Side-chain replacements in a nanobody against a DUF4440 protein

The target is a DUF4440 domain-containing protein from Bacillaceae: MEDLSVHLKELEETLLLKRKKDFEQLLADDFLEFGSSGRVFNKQDQLDTFDETGIHQRSWEYVMSDFHMEKLGEGVALVTFRVFDKHNNRHSLRSSIWKLNNGQWQMFFHQGTITNKSPEL

The starting binder is a nanobody (VHH): QVQLVETGGGSVQAGDSLTLSCAASERIDDFLVMGWYRQVPGKEREPVAALIIRDDSPNYADSVEGRFTISRDNAKNTMYLRMSSLKPEDTAVYYCAAFPPGSSRKRLRYWGQGTQVTVSS

In silico complex, binder last:
């Protein structure tokens, strides 16, 4: 049995693996992100970062917590969660809008907010 | 036209530390990636460290992991490379580089002039 909340949580966890092929598949073509640095990024910007470091990208250890999903309408869902980035000792609060496109859920919007507050929210 | 100016190079002994600076003529937040490369005469430039601007994530070549730290100061439009536990094999000309958005074909890459780092036994 799979419900939408479990499915979208698994998709978010997949994107935390930081693999280009998953971003290619799971980001909507019109994807937009407000990044934690305060900058706006589109899908191509996300894909370009994988190619431009010139370094074998490290697998980051990210810990997701406080995952919640709410359907906003037919084929539209909001998810919210916390990510702990172990390498940088940094917490962030995340929100994403997912849309169902041709039978596939794709991320339409993402926003991250850096926080130094512990998980009590 | 982006200009990058490296400073902080010099001659040191093995085990010493140095910090390189890269002053940018534009805001660091306007790039996708900023990084450091190094070159030994007669060899190709090799990547050393990169900062993914979107989420302020550092990435390091295996040869410098744990010894070098990349960071930035947005108020000064400056990226840094703190190099600790220097070895003779770290001797090279160090270049900073910047990669702006919309450069999916990797045609727009800006380079500094380079700064020499020499590490004696």
């Amino acid at each position: 049995m799979e419900d939408l909340s479990v499915h979208l949580k698994e998709l978010e966890e997949t994107l935390l693996l930081k693999r280009k092929k998953d971003f290619e598949q799971l980001l909507a073509d019109d994807f937009l992100e407000f990044g934690s640095s305060g900058r706006v990024f589109n899908k191509q910007d996300q894909l370009d970062t994988f190619d431009e470091t010139g370094i074998h990208q490290r697998s980051w250890e990210y810990v997701m917590s406080d995952f919640h999903m709410e359907k906003l309408g037919e084929g539209v869902a909001l998810v919210t969660f916390r990510v702990f980035d172990k390498h940088n000792n940094r917490h962030s609060l995340r929100s994403s809008i997912w849309k169902l496109n041709n039978g596939q859920w794709q991320m339409f919007f993402h926003q991250g907010t850096i926080t130094n507050k512990s998980p009590e929210l | 036209q982006v200009q990058l100016v490296e400073t902080g190079g010099g001659s040191v002994q093995a085990g010493d530390s140095l910090t390189l600076s890269c002053a940018a003529s534009e805001r660091i937040d306007d790039f996708l990636v900023m990084g450091w490369y190094r070159q030994v005469p007669g060899k190709e430039r090799e990547p050393v460290a990169a900062l993914i601007i979107r989420d302020d994530s550092p990435n390091y070549a295996d040869s410098v992991e744990g010894r070098f730290t990349i960071s930035r100061d947005n108020a000064k439009n400056t990226m840094y490379l703190r190099m600790s536990s220097l070895k003779p094999e770290d001797t090279a000309v160090y270049y900073c580089a910047a990669f702006p958005p919309g450069s999916s074909r990797k045609r727009l890459r800006y380079w500094g002039q380079g700064t020499q780092v020499t590490v004696s036994s």

The site spans a largely acidic target helix (Asp45, Gln46, Asp48, Thr49, Glu52), strand residues including Glu33, Arg39, Phe41 and Arg90, and nearby loops. The binder's first recognition loop, CDR1, sets Leu32 and Val33 against the helix. Its CDR2 pairs Arg54 with target Glu33 and Asp56 with target Arg90, while CDR3 brings Phe99 and Arg109 to target Glu52. Numbering is sequential along each chain and follows no antibody scheme. All structures and binding effects here are computed, not measured.

Step 1. How does Ser103Ile in CDR3 affect the starting design?

Prediction: The calculation disfavors it. Ser103 has no lasting target contact, and the variant cannot be placed reliably, so contacts leave the result unexplained.

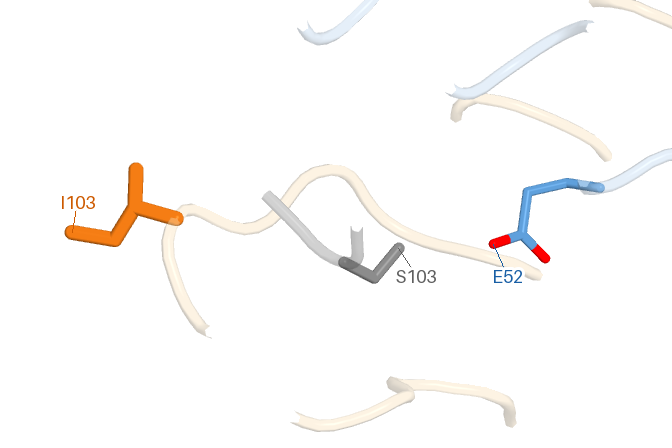
Ser103Ile near target Glu52, overlaid on the earlier design's pose, with the old side chain gray, the new one orange and the target blue. Here and below, any dashes link polar atoms that lie close in one sampled model; only those that persist from model to model count as bonds in the text.

Step 2. What follows from Leu32His + Phe99His?

Prediction: The pair is strongly disfavored. Leu32 rests against target Phe41 and Asp45, and Phe99 against target Glu52. With histidines, no dependable arrangement emerges, perhaps because polar rings substitute poorly for nonpolar packing.

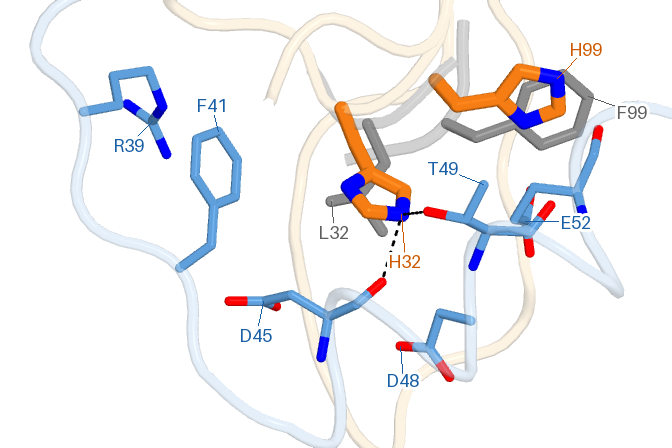
Leu32His + Phe99His with target Phe41, Asp45 and Glu52.

Step 3. How does Ile52Tyr + Asp56Glu fare in CDR2?

Prediction: It is disfavored. Ile52 touches target Thr49 and Thr53, and Asp56 forms a salt bridge with target Arg90. Larger side chains may disturb this fit, though the variant's placement is uncertain.

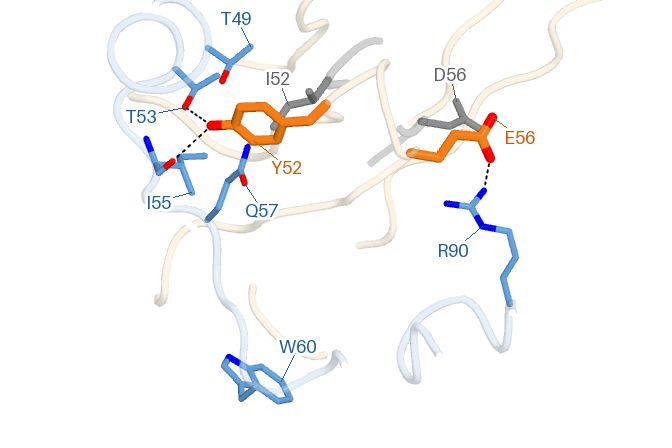
Ile52Tyr + Asp56Glu with target Thr49, Thr53 and Arg90.

Step 4. What does Pro101Leu + Ser103Arg do in CDR3?

Prediction: The calculation strongly favors it, making this the best design so far. Leu101 keeps proline's contact with target Arg39 and also reaches Phe41. Unlike serine, Arg103 engages the target, with a hydrogen bond to Asn42, packing against Gln44 and a salt bridge to Asp45. Covering an aromatic ring and pairing with an acid may both help, but their shares cannot be separated.

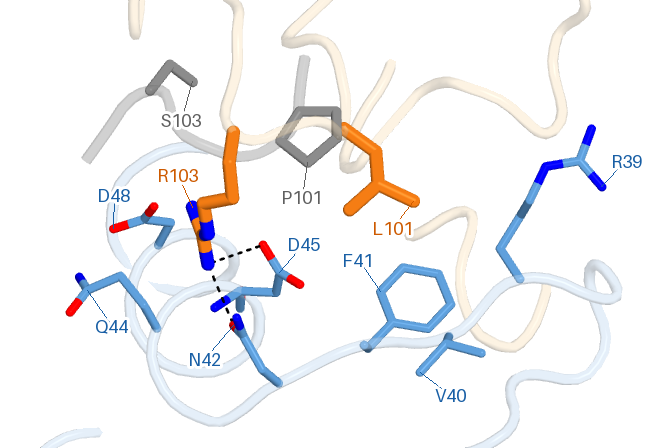
Pro101Leu + Ser103Arg with target Arg39, Phe41, Asn42, Gln44 and Asp45.

Step 5. What happens when Lys106Pro is added in CDR3?

Prediction: It is favored and carried forward. Neither residue steadily touches the target, so the effect is probably indirect, perhaps through proline stiffening the loop. Among other shifts, binder Phe99 gains target Asp48, and binder Arg103 loses its hydrogen bond to target Asn42.

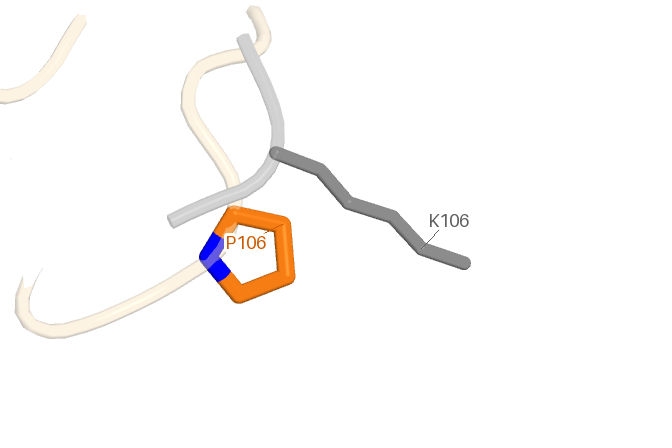
Lys106Pro, with no target residue near enough to draw.

Step 6. How does Leu32Thr + Asp55Glu compare with the best design so far?

Prediction: It is strongly disfavored. Thr32 only grazes target Thr49, giving up leucine's contacts with Phe41 and Asp45. In CDR2, Glu55 trades a backbone hydrogen bond to target Arg90 for a salt bridge to target Lys18. The lost contacts may outweigh the new charge pair.

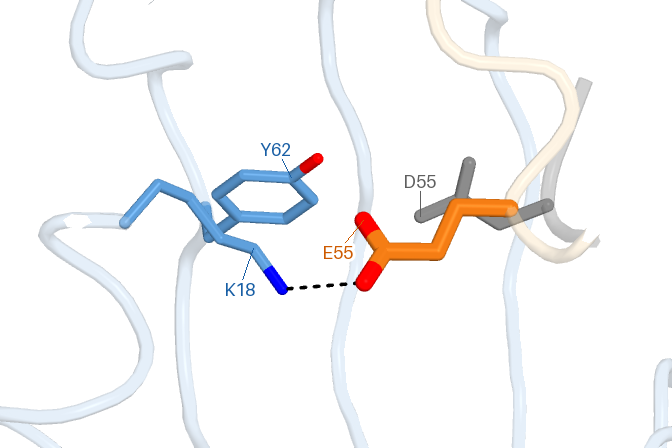
Asp55Glu with target Lys18 and Tyr62.

Step 7. What comes of Ile52Thr + Leu101Phe?

Prediction: The calculation disfavors it by a wide margin. Thr52 keeps target Thr49 but loses Gln57, which Ile52 now touches. Phe101 retains target Arg39 and Phe41 and adds Asp45, which binder Leu32 loses, suggesting that the ring crowds its neighbor.

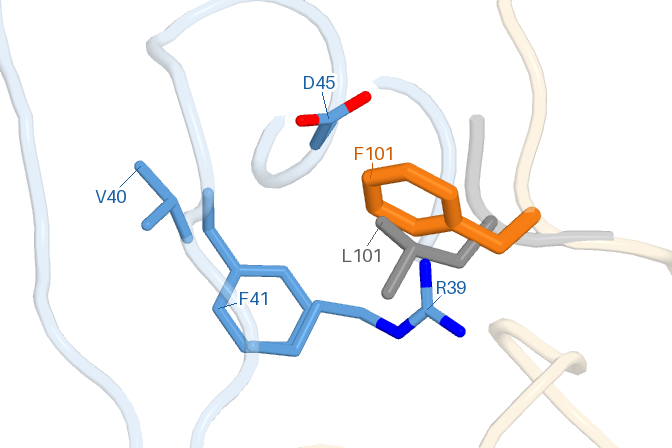
Leu101Phe with target Arg39, Phe41 and Asp45.

Step 8. What is the effect of Gly102Arg in CDR3?

Prediction: It is strongly disfavored. Neither residue holds a target contact, yet binder Ile52, Asp56 and Pro58 lose their links to target Gln57, Asn88 and His87, respectively. Glycine may permit a loop shape that seats the whole binder.

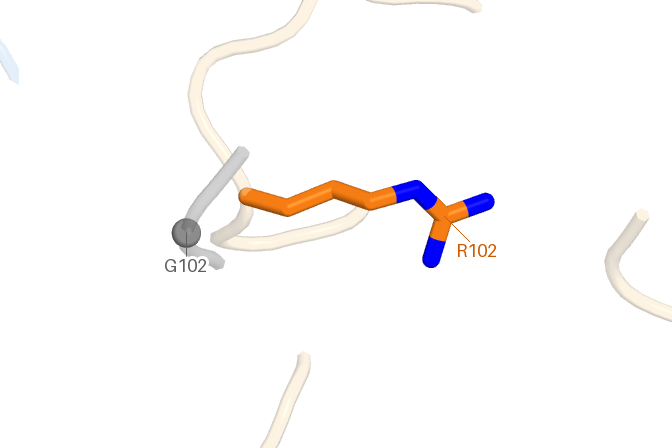
Gly102Arg, with no target residue within drawing range.

Step 9. How does Leu32Lys + Pro58Gly + Leu101Phe + Arg107Asn fare?

Prediction: The set is heavily disfavored, and its placement is unreliable. It alters both leucines at target Phe41, removes Pro58 from beside target His87, and neutralizes Arg107, which pairs with target Asp45 and Asp48. Any of these could matter.

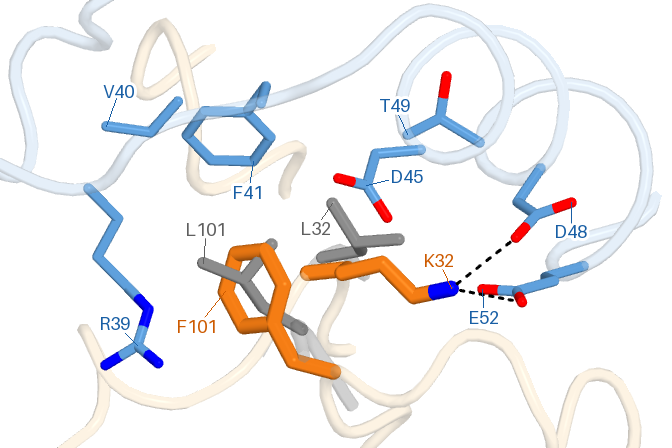
Leu32Lys + Leu101Phe with target Arg39, Phe41, Asp45 and Asp48.

Step 10. What does Arg27Ile + Phe99Asp do?

Prediction: The calculation strongly disfavors it. In CDR1, either residue at 27 merely brushes target Arg39. Phe99 lies against target Asp48 and Glu52, whereas Asp99 puts a negative charge beside Glu52, making repulsion a likely contributor.

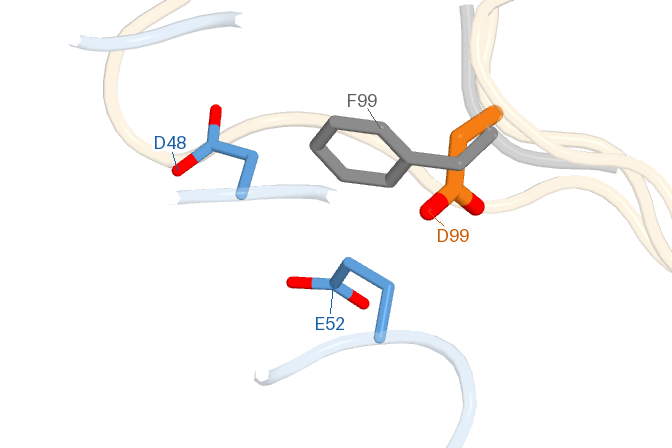
Phe99Asp with target Asp48 and Glu52.

Step 11. What about Leu32Tyr + Val33His in CDR1?

Prediction: This pair is strongly disfavored. Leu32 meets target Phe41 and Asp45, and Val33 meets target Thr49 and Glu52. Rings may be too bulky here, though there is no trustworthy complex to inspect.

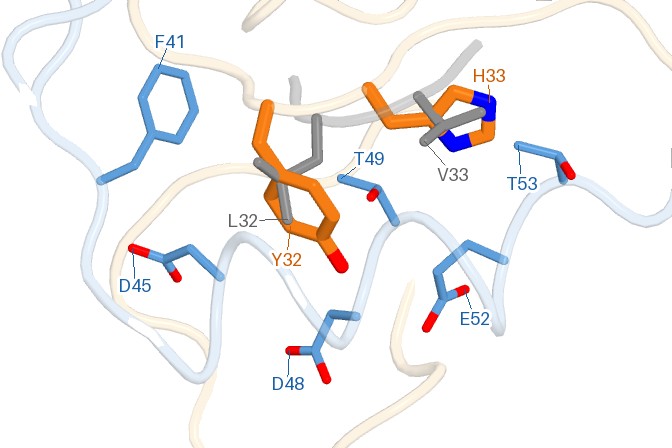
Leu32Tyr + Val33His with target Phe41, Asp45, Thr49 and Glu52.

Step 12. What follows from Ile52Leu + Arg54Asn + Ser57Ala + Arg107Val?

Prediction: It is disfavored by a large margin, with no settled binding arrangement. Neutral side chains cannot keep the salt bridges from Arg54 to target Glu33 or from Arg107 to target Asp45 and Asp48. Alanine also lacks the hydroxyl of Ser57, a hydrogen-bond partner of target Tyr62. These losses plausibly add up.

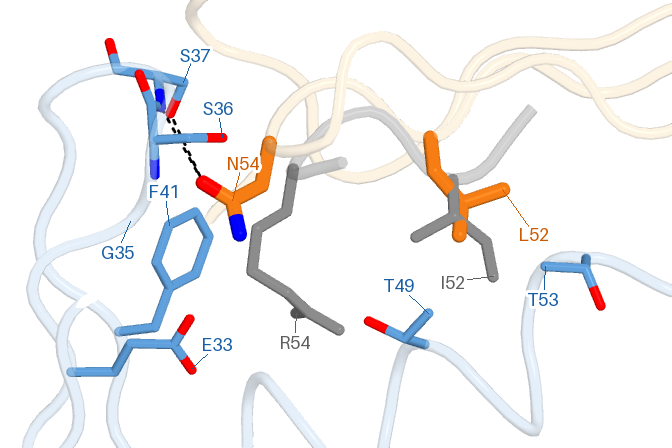
Ile52Leu + Arg54Asn with target Glu33, Phe41 and Thr49.

Step 13. How does Arg109His in CDR3 change the design?

Prediction: The calculation strongly disfavors it. His109 touches and hydrogen-bonds to target Glu52, but arginine's salt bridge is gone. Since histidine is mostly neutral, this lone replacement suggests that charge matters here.

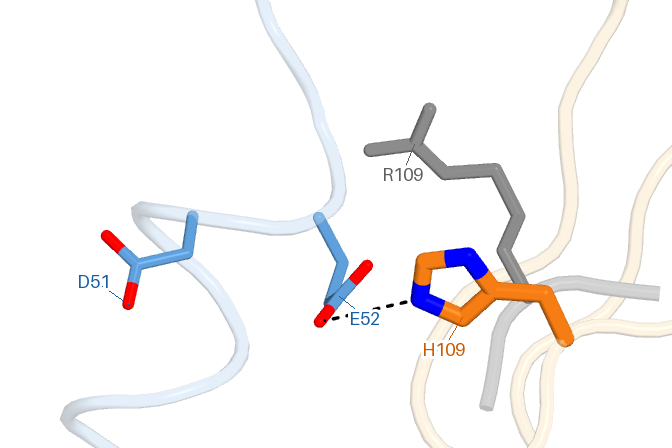
Arg109His with target Asp51 and Glu52.

Step 14. What comes of Ile52Val + Arg54Lys + Ser57Asp + Phe99Val?

Prediction: The set is favored and becomes the best design so far. Lys54 preserves arginine's links to the target: the salt bridge to Glu33, packing against Phe41 and hydrogen bond to Gln46. Asp57 keeps the hydrogen bond to target Tyr62 and adds contact with Trp60, despite nearing the like-charged Asp85.

Val52 keeps target Thr49 but releases Gln57, and Val99 keeps target Glu52 but releases Asp48. Binder Leu32 shifts from target Phe41 to Asp48 and Thr49. Smaller side chains may let the binder settle against the helix, but no single replacement can take the credit.

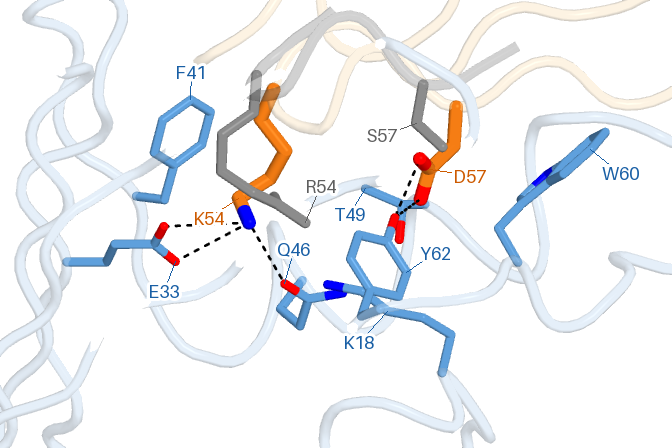
Arg54Lys + Ser57Asp with target Glu33, Phe41, Gln46, Trp60 and Tyr62.

Step 15. How does Asp29Ser + Leu32Tyr + Ala50Gly + Asp57Gly compare?

Prediction: It is strongly disfavored and cannot be positioned with confidence. It trims Asp29 (against target Ser37 and Arg39), Ala50 (against target Thr53) and Asp57 (against target Trp60 and Tyr62), while enlarging Leu32 at the helix. Both lost packing and crowding are possible.

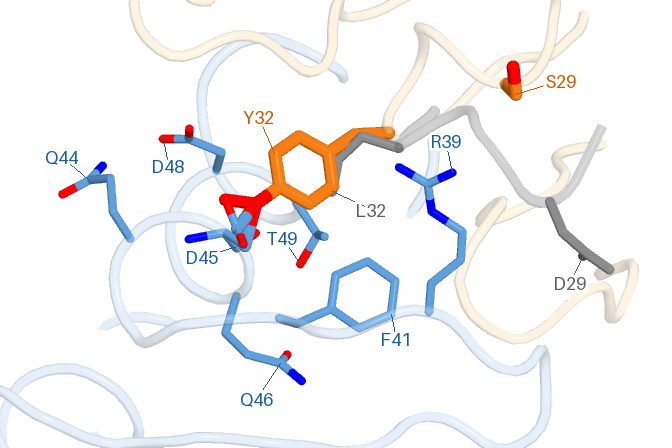
Asp29Ser + Leu32Tyr with target Arg39, Asp45, Asp48 and Thr49.

Step 16. What happens with Leu32Tyr + Asp55Gln + Leu101Arg + Arg107Asn?

Prediction: The calculation heavily disfavors it and finds no reliable placement. Asp55 now pairs with target Lys18, and Arg107 with target Asp45 and Asp48, so removing their charges may be costly. Arg101 could also repel target Arg39, and Tyr32 could crowd the helix.

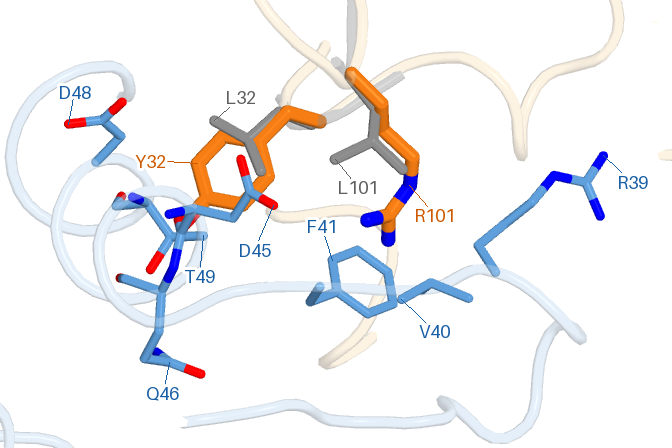
Leu32Tyr + Leu101Arg overlaid on the earlier design's pose, with target Arg39, Phe41, Asp45 and Asp48.

Step 17. What is the effect of Asp56Tyr + Arg107Tyr?

Prediction: It is strongly disfavored. Tyr56 still touches target Arg90 and keeps a backbone hydrogen bond to Asn88. Tyr107 hydrogen-bonds to target Asp48 and lies against it and Glu52. Both positions lose their salt bridges, suggesting that contact alone does not replace charge pairing.

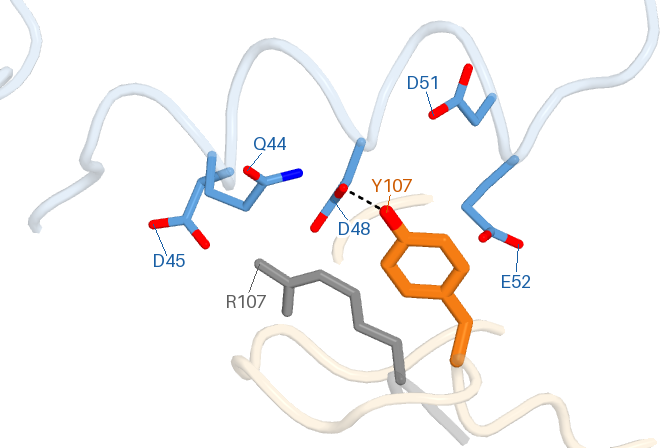
Arg107Tyr with target Asp45, Asp48 and Glu52.

The best design overall comes from step 14 and is strongly favored over the start, with a confidently predicted interface. It carries Ile52Val + Arg54Lys + Ser57Asp + Phe99Val + Pro101Leu + Ser103Arg + Lys106Pro.

Its sequence is: QVQLVETGGGSVQAGDSLTLSCAASERIDDFLVMGWYRQVPGKEREPVAALVIKDDDPNYADSVEGRFTISRDNAKNTMYLRMSSLKPEDTAVYYCAAVPLGRSRPRLRYWGQGTQVTVSS

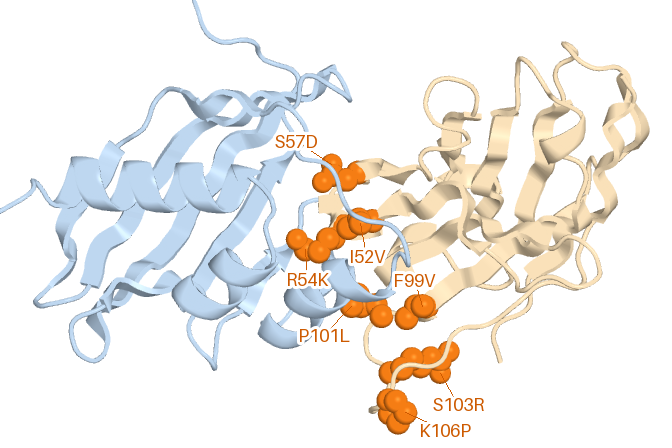
The final complex, with the target pale blue, the binder pale orange and side chains that differ from the start as orange spheres.

The predictions favor a binder that matches this target's charges. Positive side chains at binder positions 54, 107 and 109 meet target Glu33, the Asp45 and Asp48 pair, and Glu52, respectively. Binder aspartates at 30, 55 and 56 meet target Arg39, Lys18 and Arg90. Only the arginine at 109 is tested alone.

They also favor modest nonpolar side chains: leucine at binder position 32 and valines at 33, 52 and 99 along the helix, with leucine at 101 over target Arg39 and Phe41. Binder Asp57 and Pro58 extend the interface to target Trp60, Tyr62 and His87. In CDR3, Gly102 and Pro106 seem to help indirectly, while Arg103 has no steady final contact and its own contribution is unresolved.

The changes to avoid, judging largely from combined replacements, are neutralizing the salt bridges, putting polar or bulky residues at binder position 32, placing an acid at 99, and exchanging the glycine at 102 for arginine.